# Shaping a minibinder for a Lactobacillus ATP-binding protein

The target is an ATP-binding protein from Lactobacillus, or possibly one domain of it.

Target sequence: MSFMEHQVLGYKSPLYGRKTGQFKIRPFDIFNTKKMLPQVNEEYLLAYYGITDGIPQYLSFIDQNKSVEENVQEMFLNQNAPLQNEPNVLLQEELRKPATYFSILSTLAHGKSKSTQISQAIGMSNGSSISAYLNNLIDLEIIERKQPIFENSPKKAIYAFKDNMFKFWFKFIAEAQDQIALERTKGILIGHYG

Starting minibinder: MLHYEIPLPDGPPPYGQKRVATLTLEVSDSGEAKVTVKLATKSKAEQKLAKSIAKELKAKASKAKDEIDVQIAIEQELGEWFRGIKKLQQ

Computed backbone of the complex, before any changes:
């Protein structure tokens, strides 16, 4: 059960049943995702499934009459997009020092997979242990630890995203948001002076 | 018998803070769907949108073959609600 599924099932969920008790919403598999998005072709369906992990709330933001790129813009990048800060909000709710976790996940998304590589990339001090942060992310099912068959040392373990929406967000959305903010700042300065 | 209360907020998560309406969806064991609307707004545009969402939800829920189909219908119409309420704010 993913971190995102637990957050969607809170008391604010519209599918929380009233008849005989509480009603738990689970991610849709690919077949129910197709039922949710019956007008999209299989290529688009796979893209949306990979972005959302079948989470019904995220699927509800998809407009089937628009391209994948247009939906990504409206879901994540446009002003007041509903998922603009979703991973950051969820991390703040579950974890102390969310900025450190944000840095770890960003580093992981950009190709560092071993704890020593990640620790070095984020400048972690000698008095801190990255393993506690990584274990917390594993407990939340955001990442997973993979041990090569021939390797017995935890130091040789690699880490990867388990939650595909987090993977997508940190790999593509965070950078796109930074570029939009940078270009907006440059455009304002150029427009005033030049 | 299925019974859902579906709040319609004034914006998508995390931005919606005020309830505009509440839909009550009931689906009988025979598959008959009934949707009622409780309005919490005086805005005619918001009332019209909520009633349109309720009408479409009733139609989809009446065609549902199981509870998962009903859940899909609810999520599809919540998506239409959020797109519609966003347009009213522009």
């Amino acid at each position: 059960m993913s971190f995102m599924e637990h957050q969607v099932l809170g008391y604010k969920s519209p599918l929380y049943g009233r008849k005989t008790g509480q009603f738990k919403i689970r991610p849709f598999d690919i077949f129910n995702t197709k039922k949710m998005l019956p007008q999209v072709n299989e290529e688009y369906l796979l893209a949306y499934y990979g972005i959302t992990d079948g989470i019904p709330q995220y699927l509800s933001f998809i407009d089937q009459n628009k391209s994948v790129e247009e939906n990504v813009q409206e879901m994540f990048l446009n002003q007041n997009a509903p998922l603009q800060n979703e991973p950051n909000v969820l991390l703040q709710e579950e974890l102390r020092k969310p900025a450190t976790y944000f840095s770890i996940l960003s580093t992981l998304a950009h190709g560092k997979s071993k704890s020593t590589q990640i620790s070095q990339a984020i400048g972690m001090s000698n008095g801190s242990s990255i393993s506690a942060y990584l274990n917390n992310l594993i407990d939340l099912e955001i990442i997973e630890r993979k041990q090569p068959i021939f390797e017995n040392s935890p130091k040789k373990a690699i880490y990867a995203f388990k939650d595909n929406m987090f993977k997508f967000w940190f790999k593509f959305i965070a950078e796109a948001q930074d570029q939009i903010a940078l270009e907006r700042t440059k455009g304002i300065l150029i427009g005033h002076y030049g | 018998m299925l019974h859902y209360e579906i709040p319609l907020p004034d914006g998508p998560p995390p931005y919606g803070q005020k309830r505009v309406a509440t839909l009550t969806l009931e689906v009988s064991d025979s598959g008959e769907a009934k949707v009622t609307v409780k309005l919490a707004t005086k805005s005619k545009a918001e009332q019209k949108l909520a009633k349109s969402i309720a009408k479409e939800l009733k139609a989809k829920a009446s065609k549902a073959k199981d509870e998962i189909d009903v859940q899909i219908a609810i999520e599809q119409e919540l998506g239409e609600w959020f797109r519609g309420i966003k347009k009213l704010q522009q």

Every structure and every change in binding described here is predicted by computation, and none has been measured.

## The proline-rich loop and helix 2

Q: What does Pro13Leu, in the binder's proline-rich loop, do to the starting design?

A: The mutant is predicted to bind far worse. Pro13 only grazes the target's Gln57 and Pro82, yet with leucine no reliable binding pose emerges. Such light contacts do not explain so large a loss. The starting design remains the current lead.

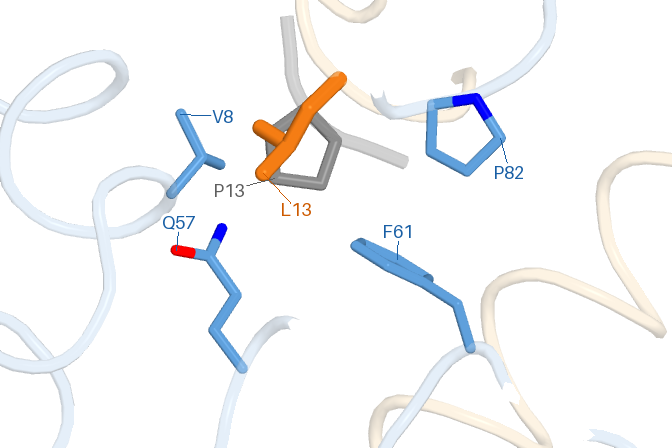
Pro13Leu near target Val8, Gln57, Phe61 and Pro82, with the old side chain in gray, the new one in orange and target residues in blue. Here and below, any dashes link polar atoms that lie close in one sampled model; the text counts only contacts that most of the models share.

Q: How does Gln71Met fare in the binder's helix 2?

A: It comes out far behind in the prediction. Gln71 rests against the target's Leu15, which might seem to invite a hydrophobic residue, but the methionine mutant cannot be placed with confidence. Glutamine's polar tip may matter more than that contact suggests.

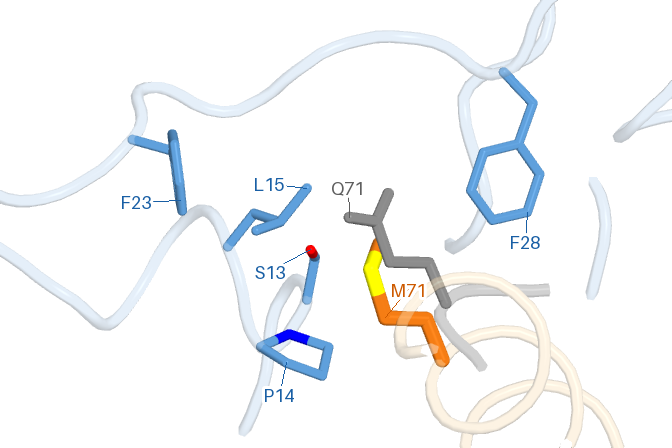
Gln71Met with target Pro14, Leu15, Phe23 and Phe28.

Q: Farther along helix 2, what is the effect of Arg83Met?

A: It is predicted to destabilize the complex severely. Arg83 hydrogen-bonds to the backbone of the target's Ser60 and Ile62 and packs against Asp63. Methionine is also long and flexible, but it has no guanidinium group to donate hydrogen bonds, which probably explains why no convincing pose remains.

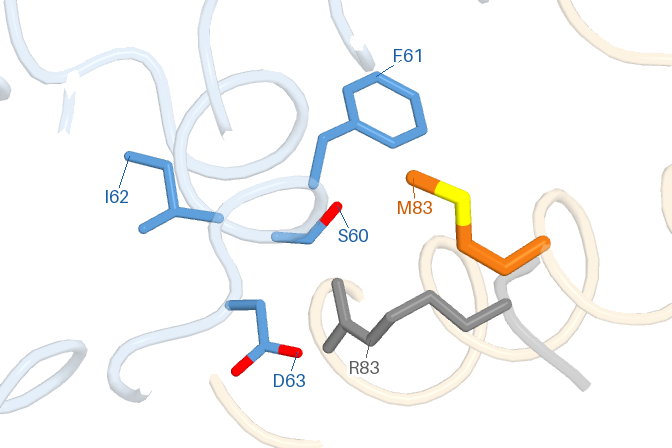
Arg83Met beside target Ser60, Phe61, Ile62 and Asp63.

Q: What happens with Asp69Leu, on the same helix?

A: The mutant is a much poorer predicted binder. Asp69 forms a salt bridge with the target's Lys35, whereas leucine is similar in shape but uncharged. The pose becomes uncertain, suggesting that the charge pair helps hold the helix in place.

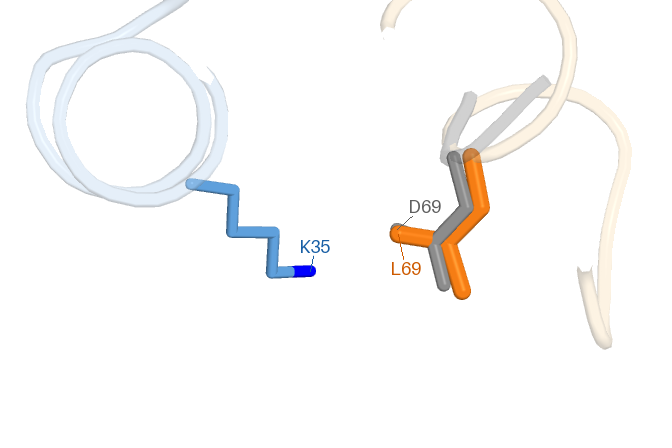
Asp69Leu opposite target Lys35.

Q: And Glu67Gln, toward the start of helix 2?

A: This mutant is predicted to bind better, and it becomes the current lead. Glu67 lies against the target's Phe23, while Gln67 keeps no consistent contact and the binder shifts position. Removing a charge from beside an aromatic ring may help, though no new contact at this position accounts for the gain.

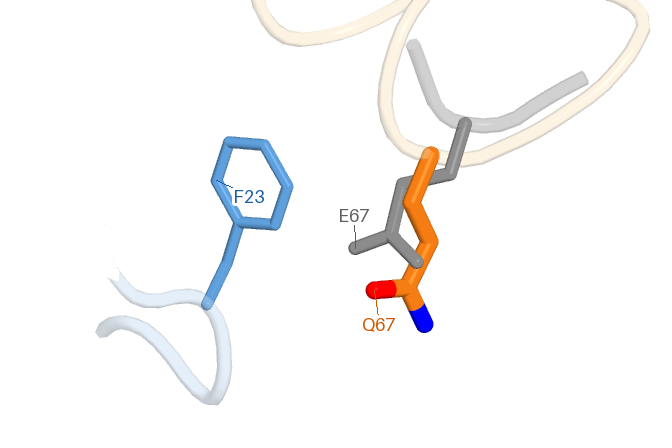
Glu67Gln near target Phe23.

Q: With Gln67 in place, what does Gln71Glu do?

A: It comes out ahead in the prediction and is carried forward. Gln71, which by now packs on the target's Phe28, gives way to a glutamate that packs on Ile25. As the pose moves, the binder's Ile72 gains contact with the target's Asn32, and its Glu75 with the target's Ile25. The binder's Tyr15 loses a hydrogen bond to the backbone of target Ala81. No salt bridge appears for Glu71, so the benefit may lie in how the helix settles.

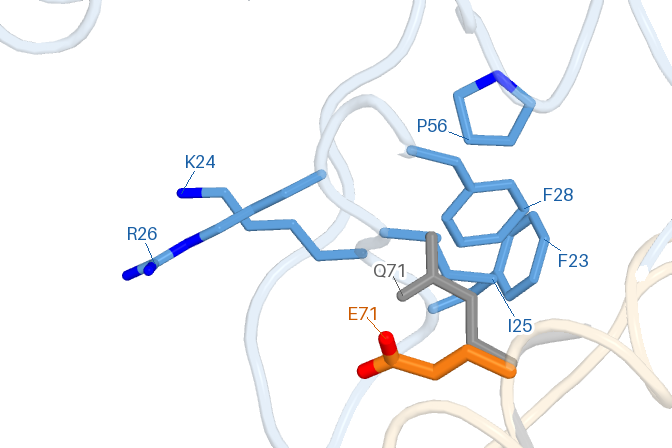
Gln71Glu with target Phe23, Ile25, Arg26 and Phe28.

Q: How does the current lead respond to Arg83Tyr?

A: Predicted binding falls sharply. Arginine's bonds to the backbone of target Ser60 and Ile62 give way to a complex with no dependable pose. Tyrosine can donate a hydrogen bond, but a hydroxyl on a rigid, neutral ring probably cannot reproduce arginine's reach and geometry.

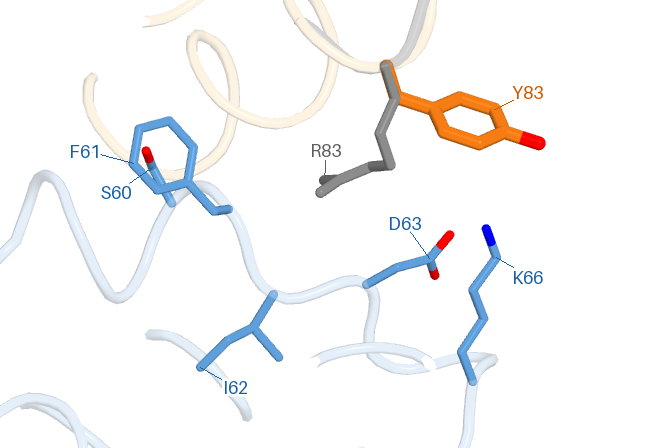
Arg83Tyr laid onto the earlier design's pose, near target Ser60, Ile62, Asp63 and Lys66.

Q: What about Ile72Phe, in the middle of helix 2?

A: The substitution is predicted to destabilize the complex greatly. Ile72 nestles among the target's Phe28, Asn32, Lys35 and Met36, and with phenylalanine the binder finds no clear place to sit. Both side chains are hydrophobic, so the likely problem is a ring too bulky for a closely fitted site.

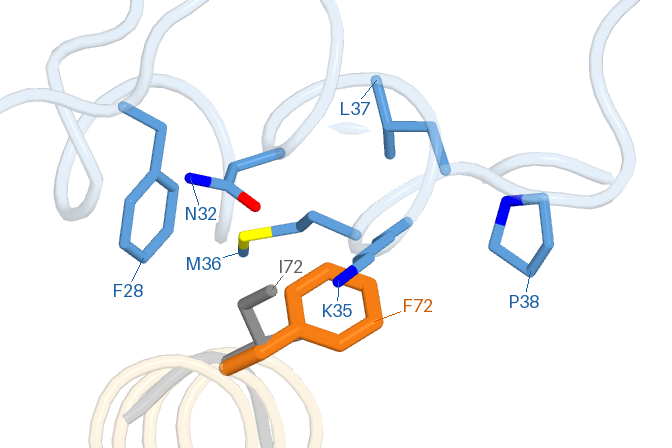
Ile72Phe laid onto the earlier design's pose, among target Phe28, Asn32, Lys35 and Met36.

## Strand 1 and the face of helix 2

Q: What follows from His3Glu in the binder's first strand?

A: The mutant is a poorer predicted binder. His3 just brushes the target's Gln22, and Glu3 similarly brushes Thr20. The pose shifts, and the binder's Glu75 loses its packing on target Ile25. That distant loss may matter more than the faint local contacts.

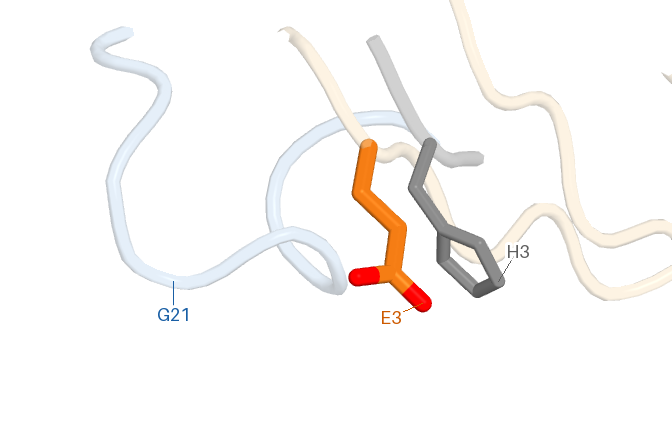
His3Glu near target Gly21.

Q: Back on helix 2, how does Arg83Ile compare with the current lead?

A: It lands far behind in the prediction. Isoleucine's short, nonpolar side chain cannot hydrogen-bond to the backbone of target Ser60 and Ile62 as arginine does, and the pose is again unresolved. Together with methionine and tyrosine, it points to a need for arginine's charged, hydrogen-bonding tip.

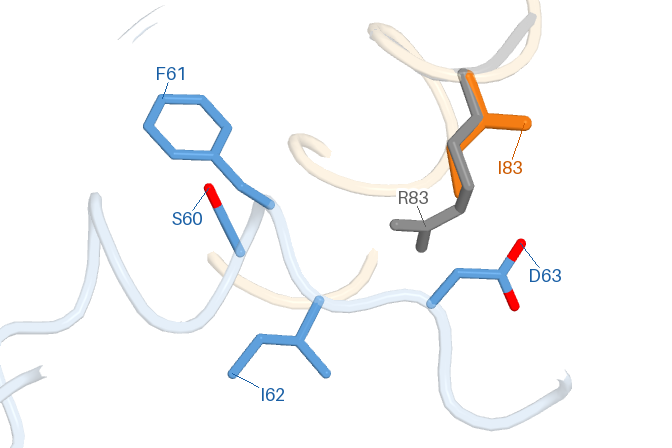
Arg83Ile laid onto the earlier design's pose, beside target Ser60, Phe61, Ile62 and Asp63.

Q: What does Glu75Met do, one helical turn beyond Ile72?

A: It is predicted to stabilize the complex, and the mutant takes over as the current lead. Glu75 packs on the target's Ile25, Met36 and Pro56, and Met75 keeps the same partners in a shifted pose. All are nonpolar, so methionine plausibly fills the space without the cost of drawing a carboxylate away from water.

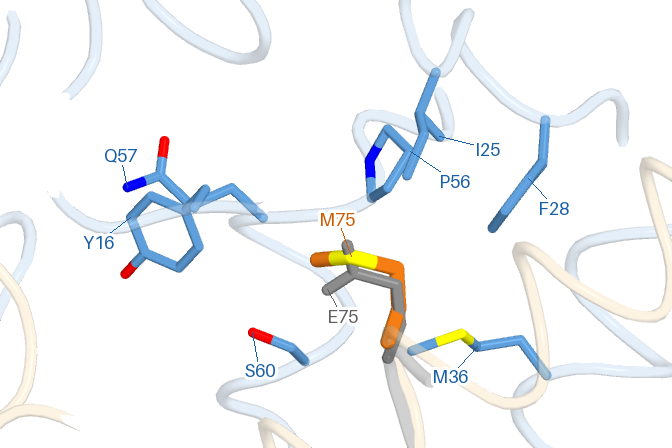
Glu75Met with target Ile25, Phe28, Met36 and Pro56.

## The proline-rich loop and strand 1

Q: How does Pro13Phe behave in the binder's loop?

A: Predicted binding is about unchanged, and the current lead is kept. Pro13 lightly touches the target's Gln57, Phe61 and Pro82. With the pose altered, Phe13 packs on the target's Met1, His6 and Val89 for no net gain. Proline is therefore not indispensable here. Leucine was tried on an earlier design, so the contrast may reflect the background as well as the side chain.

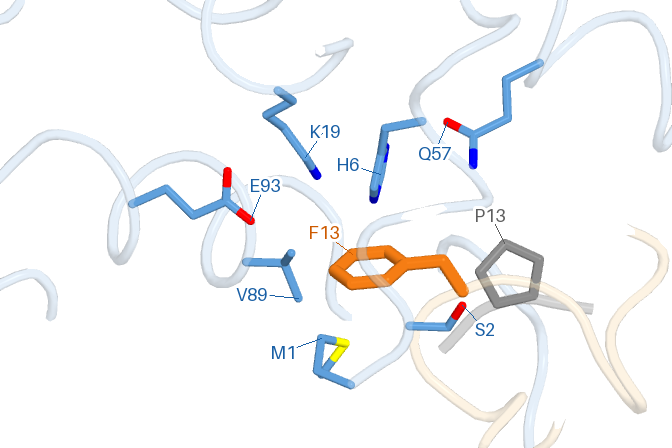
Pro13Phe with target Met1, His6, Gln57 and Val89.

Q: What is the effect of Ile6Met in strand 1?

A: The mutant comes out roughly level in the prediction and is not adopted. Ile6 touched the target's Pro14 in the starting design, but has no lasting contact in the current lead. Met6 finds none either, although the pose moves.

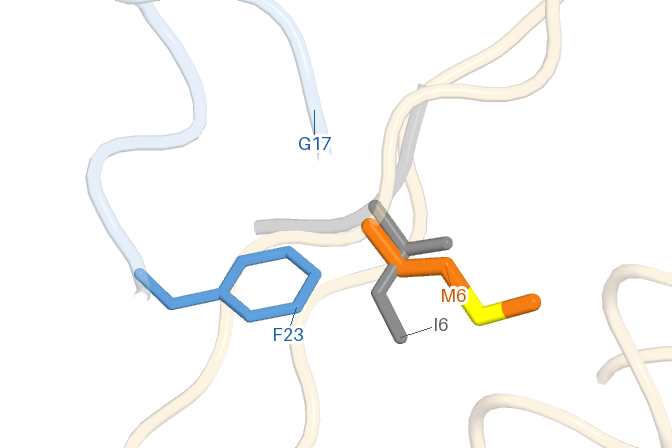
Ile6Met with target Gly17 and Phe23.

Q: And Leu2Ile, near the binder's amino terminus?

A: It is predicted to bind about as well as the current lead, so Leu2 stays. The binder shifts, but neither side chain engages the target consistently. A swap between similar residues outside the contact surface would be expected to matter little.

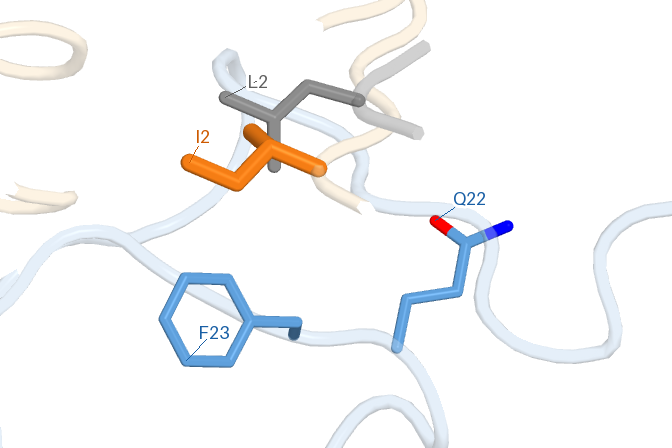
Leu2Ile with target Gln22 and Phe23.

Q: What happens when Gly16Met adds a side chain to the loop?

A: The prediction hardly changes, and the substitution is left behind. Gly16 has no regular contact, while Met16 packs on the target's Ser13. In the shifted pose, the binder's Tyr15 also regains its hydrogen bond to the backbone of target Ala81. Extra contacts do not always bring a predicted advantage.

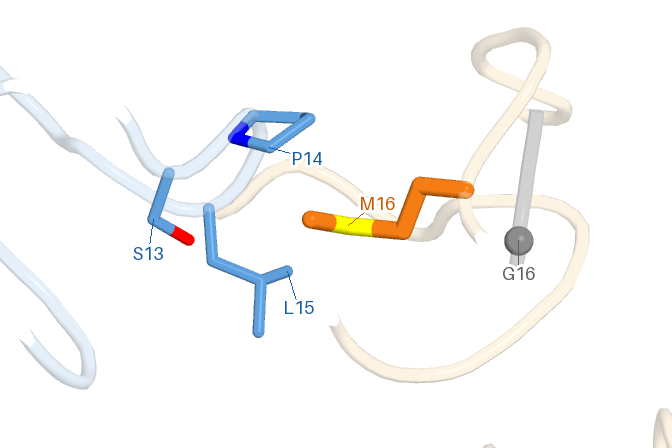
Gly16Met beside target Ser13, Pro14 and Leu15.

## Helix 2 and strand 1

Q: What does shortening a helix 2 side chain with Glu71Asp do?

A: The mutant is an equally good predicted binder, more or less, and Glu71 is retained. Glutamate packs on the target's Ile25, and aspartate on both Ile25 and Phe28. The pose shifts, bringing the binder's Ile74 against target Phe23. With both acids ranking alike, glutamine trailing and methionine far behind on the starting design, charge seems to count for more than length here.

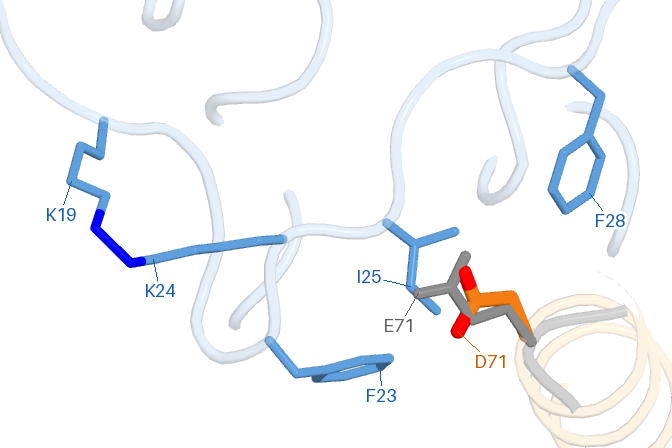
Glu71Asp with target Lys19, Phe23, Ile25 and Phe28.

Q: How does Pro7Leu fare in strand 1?

A: It is predicted to bind far worse, leaving the current lead in place. Pro7 makes no sustained contact with the target, yet the leucine mutant has no trustworthy pose. The contacts offer no explanation, but proline's ring may help set the path of the strand into the loop.

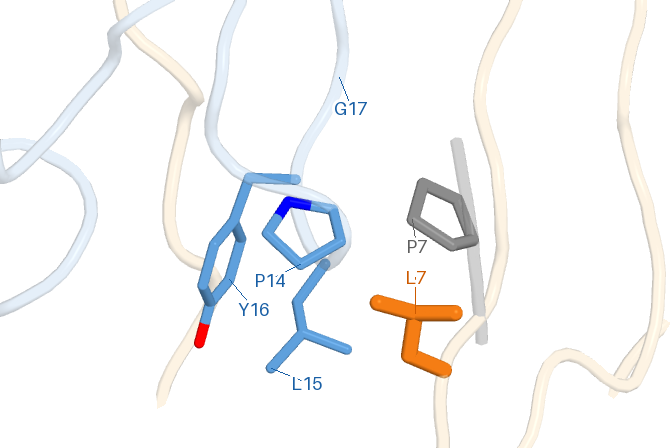
Pro7Leu laid onto the earlier design's pose, near target Pro14, Leu15, Tyr16 and Gly17.

## The whole interface

The best design carries Glu67Gln + Gln71Glu + Glu75Met. It is predicted to bind far better than the starting design, and its interface is modelled with confidence.

Final minibinder: MLHYEIPLPDGPPPYGQKRVATLTLEVSDSGEAKVTVKLATKSKAEQKLAKSIAKELKAKASKAKDQIDVEIAIMQELGEWFRGIKKLQQ

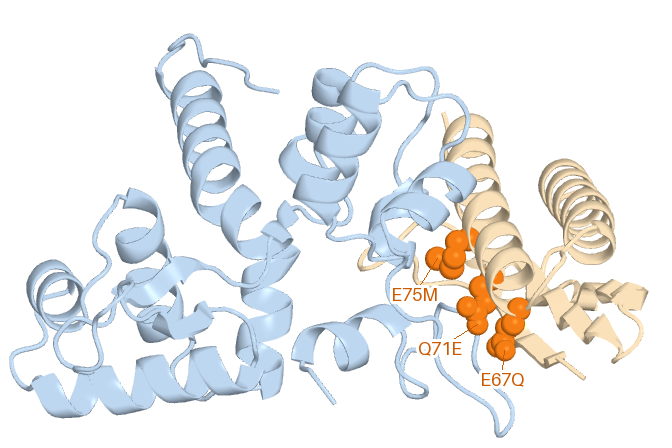
The final complex, with the target in pale blue, the binder in pale orange and the side chains that differ from the start as orange spheres.

The predictions favor a binder helix with a closely fitted hydrophobic center. The binder's Ile72 sits among target Phe28, Asn32, Lys35 and Met36, and its Met75 covers target Ile25, Met36 and Pro56. They also favor polar anchors on either side: binder Asp69 paired with target Lys35, and binder Arg83 bonded to the backbone of target Ser60 and Ile62. An acidic residue is preferred at binder position 71, and glutamine over glutamate at 67.

Other contacts persist, though no substitution tests them. The binder's Gln76 hydrogen-bonds to the backbone of target Lys35 and Met36, Ile68 packs on target Asn32, and Phe82 on target Phe61. In the binder's loop, Pro12, Pro14 and Tyr15 cover the target's Phe61, Asn80 and Pro82.

On the binder, the predictions argue against replacing Arg83 or Asp69 with uncharged residues, putting a bulky ring at 72, or leaving a carboxylate at 75. They also disfavor methionine at 71, glutamate at 3 and leucine in place of Pro7 or Pro13, so even positions with little or no target contact deserve care.